# Fitting a minibinder to 3-hydroxyacyl-CoA dehydrogenase

How does a small protein hold on to a surface where greasy side chains lie among charges and exposed backbone? It has to cover the nonpolar parts while leaving the polar groups with partners. That was the problem posed by this site on 3-hydroxyacyl-CoA dehydrogenase, where helices met a sheet.

Target sequence: MVELPIVTDDSGFPDPAPLVANLALCVVEILAGARNIDQLSRWVSDDVFIHLLRRSAIAARTRRLTGATVQRPRLLVGDPVVARPLDGVVEAVVLVHQPNRSRAVAIRLDAVGERWRASAISVL

Starting minibinder: EIFFIGSGNSLEGVEFLKRAFERALEELEEESDDKNSERKKELMEIFRNFMEKLNEYEEELRERER

Computed backbone of the complex, before any changes:
């Protein structure tokens, strides 16, 4: 599944859960070197974009120095647990499962116009 | 290894994660147990374990500032 955001729901405002799941998947793939970060540029804040780019560059350098190759990870994304602490704000946590471990991804979305944009992402 | 992305500094990233996990646990606790009681329990335990790891990491970060 490579399609990012889904069209709007009943309210005309996008359902955040599919976006959270897709962002989490994409972030883990980007860190693994298997996805181009530019695919996220319109869905994340500049701050998130810059930090993710920095982290992906560090990971790529580490792979080069250790002789590791890029492999597309086999990932299963769980259903996000979504909270709405304020109007126009979503905070969500979703698990991303790999064969050897599970990672938690926390995402904050802010409403910008009629779209969600990730203003913070953290991966454990 | 754990990475914090798009947060200000490492401590701000930890605070965001802790808040996110706390809210997620509250959402799960408020869900009905009828259909997914065992899955709900497993997920809550996983989140609590991540919260413990976050607390340990936060302690390490604060000690580096002393």

The binder faced the site with a short strand and two helices. Each candidate carried substitutions in the binder and was compared with the working design, the best found up to that point. All the structures and outcomes here were computed, and none was measured.

## 1. Phe16→Arg, Glu27→Asn, Leu28→Gln and Arg39→Met

When these four substitutions were modeled, the complex was greatly destabilized, and the binder could not be placed reliably. In its first helix, Phe16 had lain against the target's Glu91, Ala106, Ile107, Arg108, Ala120 and Ser122, while Glu27 and Leu28 had touched the target's Val81. Arg39 had no regular partner. Losing nonpolar surface may have mattered, but the substitutions could not be separated.

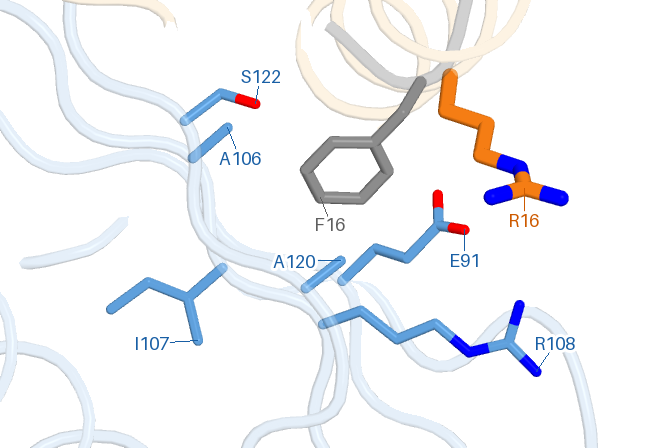
Phe16→Arg overlaid on the earlier pose, with the old side chain gray, the new one orange, and target residues including Glu91 and Arg108 blue. The close-ups each come from a single predicted structure, whose polar contacts are dashed; the text follows the consensus of the predictions, so the two can differ.

## 2. Phe16→Ile

The predicted annotation for Phe16→Ile was strongly affinity-reducing. Again there was no trustworthy pose. Isoleucine is hydrophobic too, so greasiness alone was apparently insufficient. A short, branched side chain probably could not span the target's sheet as the flat ring had.

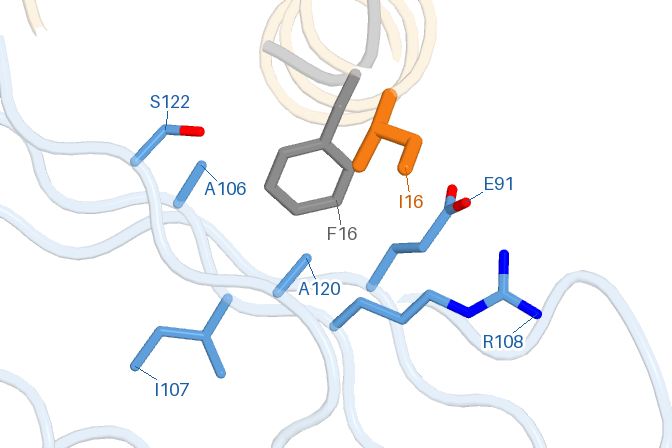
Phe16→Ile beside the target's Glu91, Ala106, Arg108 and Ser122.

## 3. Phe4→Leu, Ile5→Val, Gly6→Tyr and Phe16→Tyr

Upon these substitutions, the complex was predicted to form less readily. On the binder's strand, Ile5 had touched the target's Leu31, His51 and Leu52 and made a backbone hydrogen bond to Ile121. Val5 merely rested against Ile121. Tyr16 kept only the target's Arg108 and Ala120, while Leu4 and Tyr6 hardly engaged. Both the strand and the helix seemed to have loosened.

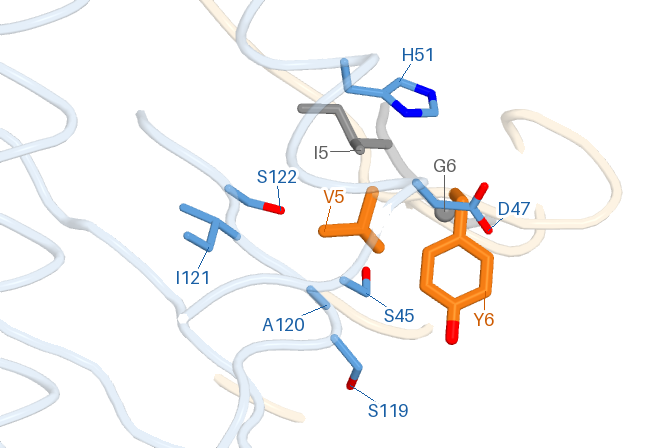
Ile5→Val and Gly6→Tyr near the target's His51 and Ile121, with the old binder overlaid on the new pose.

## 4. Ile2→Leu, Phe16→Glu, Leu17→Met and Arg19→Met

Let's talk about this group. It badly hurt predicted binding and left the binder's placement uncertain. Ile2 and Leu17 had touched the target's Leu124 and Ser122, respectively, and Arg19 had grazed its Glu91. Replacing the ring at position 16 with a carboxylate near Glu91 was a plausible cause, though it was not tested alone.

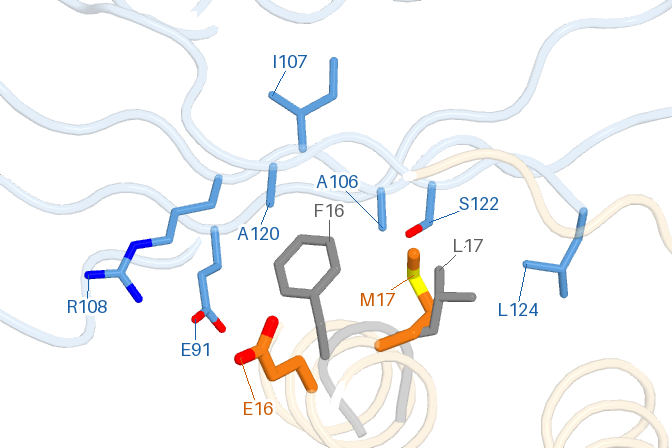
Phe16→Glu and Leu17→Met overlaid on the earlier pose, near the target's Glu91, Arg108 and Ser122.

## 5. Arg19→Ile, Ala24→Gly, Glu27→Asp and Arg39→Lys

When this set was modeled, the complex was severely destabilized, with no dependable pose. The binder's Ala24 had sat against the target's Val81 and Val93, and its Glu27 against Val81 and Ala83. Glycine removes a methyl group and tends to weaken helices, while aspartate shortens the reach. Either could have contributed.

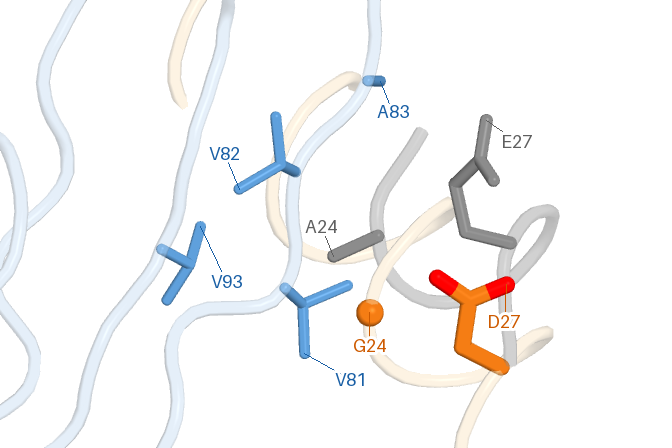
Glu27→Asp and Ala24→Gly beside the target's Val81, Ala83 and Val93.

## 6. Ile5→Phe

The computed annotation for Ile5→Phe was strongly affinity-enhancing. The ring kept isoleucine's contacts with the target's Leu31, His51 and Leu52, along with the backbone hydrogen bond to Ile121. It added packing against Val48, Arg55 and Ile121. The likely reading was that isoleucine had underfilled a pocket between the target's helices and sheet. This candidate became the working design.

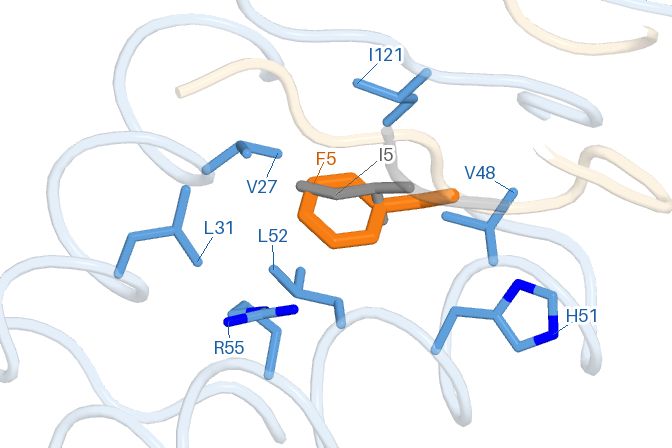
Ile5→Phe among the target's Leu31, Val48, His51, Leu52, Arg55 and Ile121.

## 7. Leu17→Ile, Arg23→His, Ala24→Glu and Glu27→Gln

Upon these first-helix substitutions, the complex was expected to form far less readily, and no convincing pose emerged. Leu17 had touched the target's Ser122 and Leu124, and Arg23 had formed a salt bridge with its Glu91. Histidine is shorter and mostly uncharged, and Glu24 would put a charge against the target's Val81 and Val93. Both were reasonable suspects.

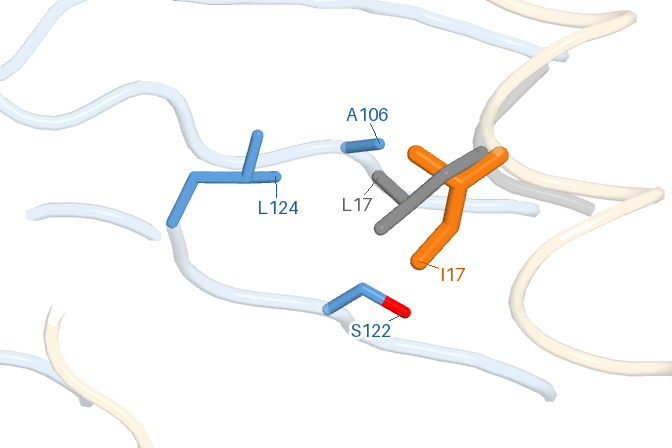
Leu17→Ile overlaid on the earlier pose, near the target's Ala106, Ser122 and Leu124.

## 8. Phe5→Tyr, Arg23→Met, Leu43→Tyr and Phe47→Trp

Consider these four together. They hurt modeled binding substantially. Tyr5 stayed in the pocket but lost the target's Leu31, and Met23 gave up the salt bridge to Glu91. On the binder's second helix, Tyr43 traded the target's Leu95 for a hydrogen bond and packing with His97, while Trp47 exchanged Val81 for Ala104. The new contacts apparently did not cover the losses.

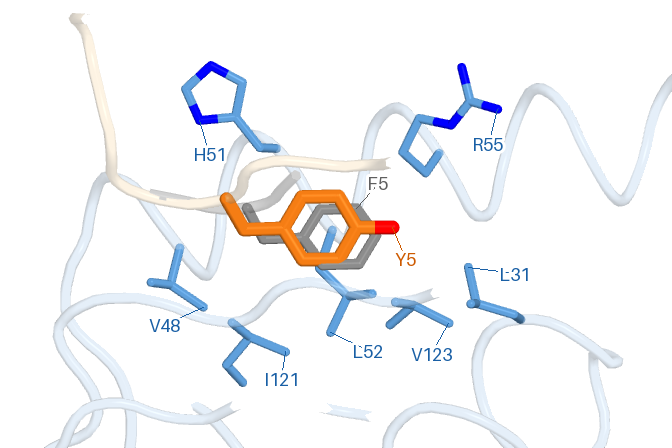
Phe5→Tyr among the target's Leu31, Val48, His51 and Leu52.

## 9. Phe3→Ile, Phe4→Trp, Phe5→Leu and Glu27→Leu

When these were modeled, the complex was destabilized. Leu5 no longer reached the target's Leu31, Val48 or Arg55, and Ile3 also lost Leu31. Trp4 gained packing along the target's Ala120, Ile121 and Ser122, and Leu27 shifted from Val82 to Val81. Extra contact along the sheet did not seem to replace a well-filled pocket.

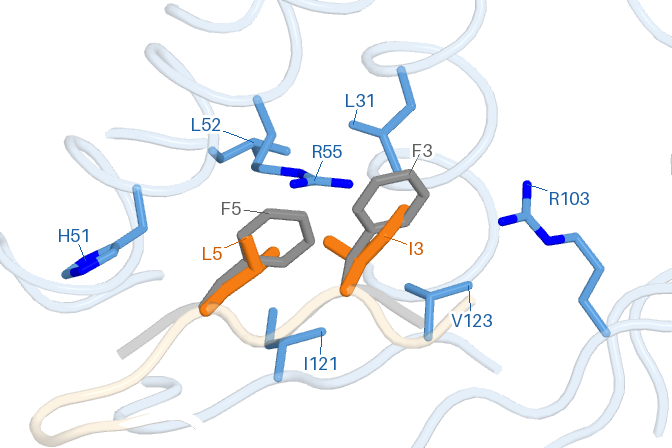
Phe5→Leu and Phe3→Ile near the target's Leu31, Leu52, Arg55 and Val123.

## 10. Phe3→Met

The predicted annotation for Phe3→Met was roughly affinity-neutral. Like the ring, methionine lay against the target's Leu31, Arg55 and Val123, and the backbone hydrogen bond to Val123 survived. A flexible nonpolar chain appeared sufficient here. The working design kept Phe3.

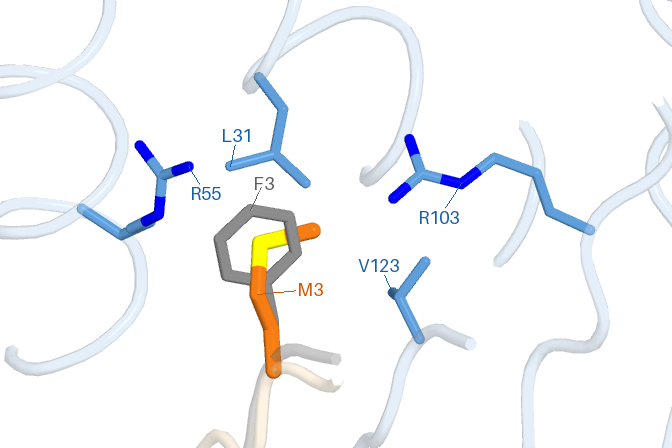
Phe3→Met beside the target's Leu31, Arg55 and Val123.

## 11. Phe5→Leu

Upon Phe5→Leu alone, the complex was predicted to form much less readily. Leucine held the target's His51, Leu52 and Ile121 but lost Leu31, Val48 and Arg55. The binder's Gly6 also lost its backbone hydrogen bond to His51. Like isoleucine, leucine seemed too small for the pocket. Candidate 9 had suffered less, suggesting that its other substitutions partly compensated.

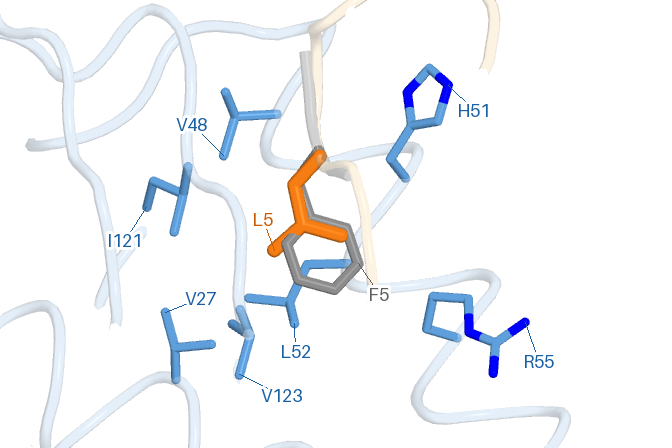
Phe5→Leu among the target's Val48, His51, Leu52, Arg55 and Ile121.

## 12. Phe4→Val, Arg19→Val, Ala24→Gly and Glu27→Arg

Let's turn to this combination. It sharply weakened predicted binding. Val19 lost the salt bridge that Arg19 made with the target's Glu91 in the working design, and Gly24 all but lost contact with Val81 and Val93. Val4 remained peripheral. Arg27 touched the target's Val81 and hydrogen-bonded to the backbone of Val82, but the losses along the helix probably outweighed that.

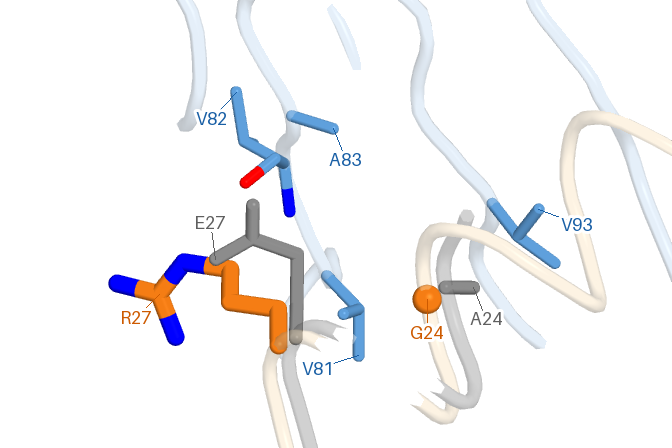
Glu27→Arg and Ala24→Gly near the target's Val81, Val82 and Val93.

## 13. Glu1→Gly, Phe5→Ser, Arg23→Lys and Lys53→Phe

When this group was modeled, the complex was heavily destabilized. Small, polar Ser5 lost both the pocket contacts and the backbone hydrogen bond to the target's Ile121. Lys23 failed to keep the salt bridge to Glu91. Position 1 had contributed little contact, and Phe53 gained the target's Leu124. Given the leucine result, the vacated pocket was the leading suspect.

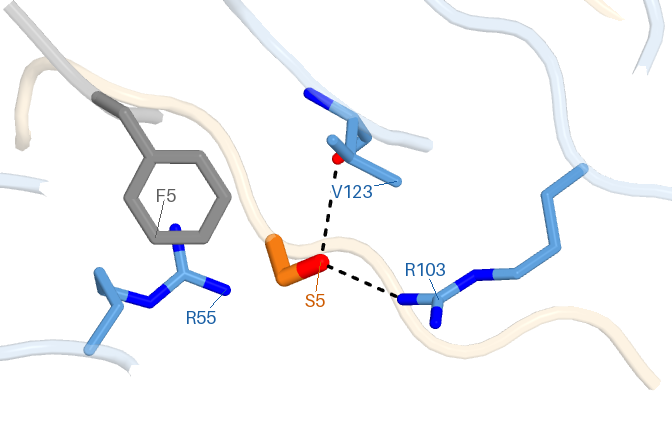
Phe5→Ser near the target's Arg55, Arg103 and Val123, with the old binder overlaid on the new pose.

## 14. Phe47→Tyr

The computed annotation for Phe47→Tyr was about affinity-neutral. This second-helix ring stayed on the target's Val93 and Leu95 but left Val81, and other binder contacts shifted in both directions. The site seemed to tolerate a hydroxyl without rewarding it, and the working design was unchanged.

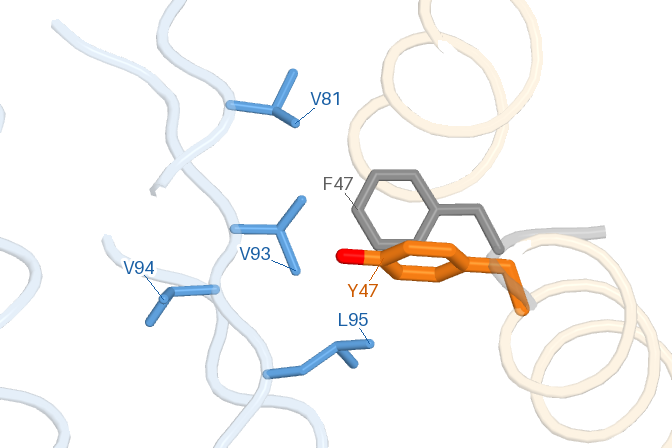
Phe47→Tyr beside the target's Val81, Val93 and Leu95.

## 15. Phe3→Tyr, Gly6→Ala, Gly13→Leu and Phe50→Tyr

Upon these substitutions, the complex was expected to form less readily. Tyr3 kept its backbone hydrogen bond but lost packing against the target's Leu31 and Val123. Ala6 gained Ala120, and Leu13 found no steady partner. Tyr50 gave up the target's Arg103 while hydrogen-bonding to the backbone of Ala104. These mixed changes offered no clear explanation.

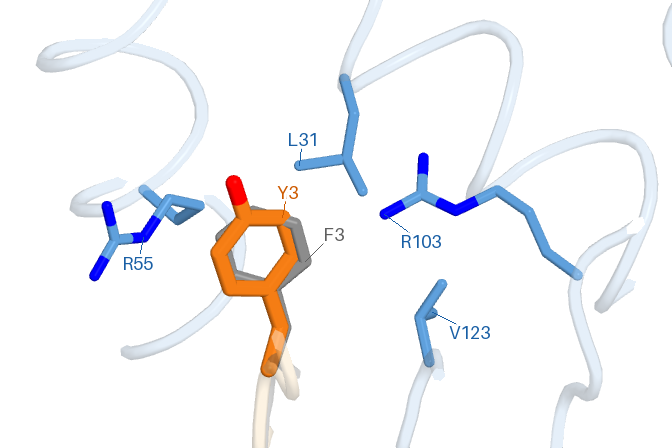
Phe3→Tyr near the target's Leu31, Arg55 and Val123.

## 16. Phe3→Tyr, Ala20→Val, Glu27→Arg and Phe47→Tyr

Let's talk about these four. They helped predicted binding. Ala20 had only brushed the sheet, whereas Val20 pressed against the target's Glu91, Ala92 and Val93. Arg27 touched the target's Val81 and hydrogen-bonded to the backbone of Val82. Tyr3 lost Leu31, and Tyr47 lost Val81.

Filling a gap and adding a hydrogen bond were plausible gains, but neither was isolated. Tyr47 alone had been neutral, and Tyr3 and Arg27 had each appeared in poorer candidates. All four were carried forward into the new working design.

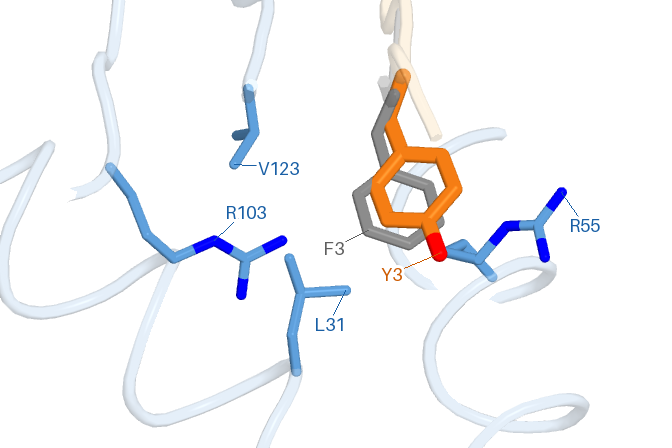
Phe3→Tyr beside the target's Leu31, Arg55, Arg103 and Val123.

## 17. Tyr3→Met

When Tyr3→Met was modeled, the complex was essentially unaffected. Methionine regained the target's Leu31 and kept Arg55, Val123 and the backbone hydrogen bond. Once again this position seemed to accept either a ring or a long nonpolar chain. Tyr3 stayed.

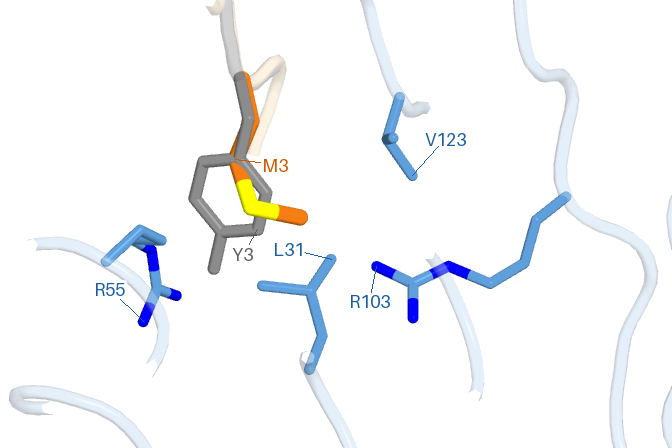
Tyr3→Met beside the target's Leu31, Arg55 and Val123.

## 18. Phe4→Tyr

The predicted annotation for Phe4→Tyr was affinity-reducing. The ring moved from the target's Ser122 to Ala120, while the binder's Tyr3 gained contact with Leu31 and a backbone hydrogen bond to Ser122. The contacts did not explain the decline, though shielding an unpaired hydroxyl from water could have carried a cost. Phe4 was retained.

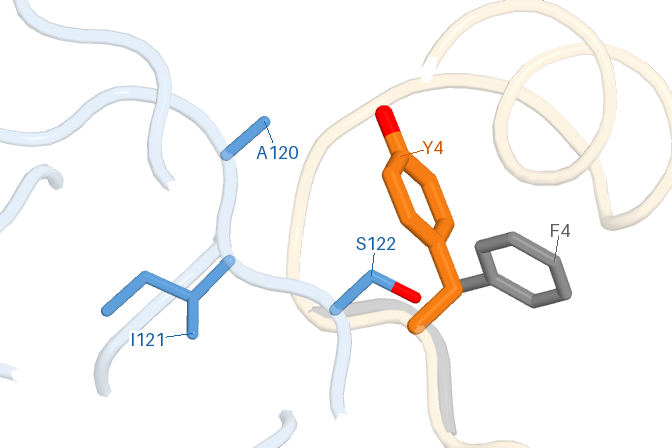
Phe4→Tyr beside the target's Ala120, Ile121 and Ser122.

## What this target wanted from a binder

The best design was candidate 16, which combined Ile5→Phe with Phe3→Tyr, Ala20→Val, Glu27→Arg and Phe47→Tyr. It had a confidently modeled interface and was predicted to bind far better than the starting design.

Final sequence: EIYFFGSGNSLEGVEFLKRVFERALERLEEESDDKNSERKKELMEIYRNFMEKLNEYEEELRERER

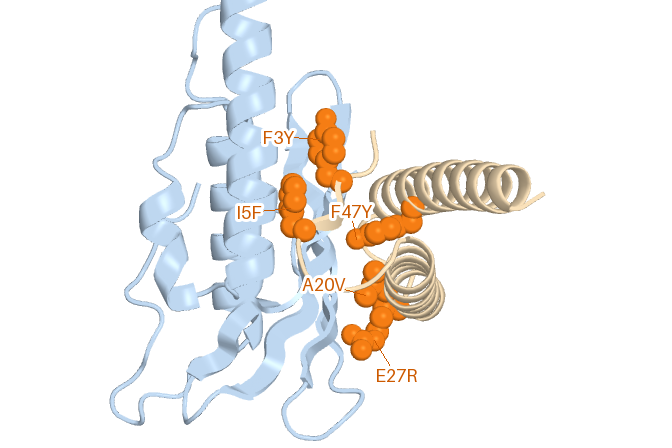
The whole final complex, with the target pale blue, the binder pale orange, and side chains that differ from the start as orange spheres.

The predictions favored a binder strand paired through its backbone with the target's Ile121 and Val123. On that strand, phenylalanine at position 5 filled the pocket lined by the target's Leu31, Val48, His51, Leu52 and Arg55. Position 3 accepted phenylalanine, tyrosine or methionine, while position 4 preferred phenylalanine to tyrosine.

On the first helix, they favored Phe16 against the sheet, since every candidate that replaced it fared worse. The best design also had compact nonpolar residues at 20 and 24, Arg19 and Arg23 paired with the target's Glu91, and Arg27 reaching the backbone of Val82, although these were only varied in groups. The binder's Phe21, Ile46, Phe50 and a ring at 47 covered the nonpolar stretch around the target's Val93, Leu95 and Ala104.

The clearest things to avoid were smaller aliphatic side chains at binder positions 5 and 16. With less certainty, the predictions also argued against glycine or glutamate at 24 and against giving up the arginines that faced the target's Glu91.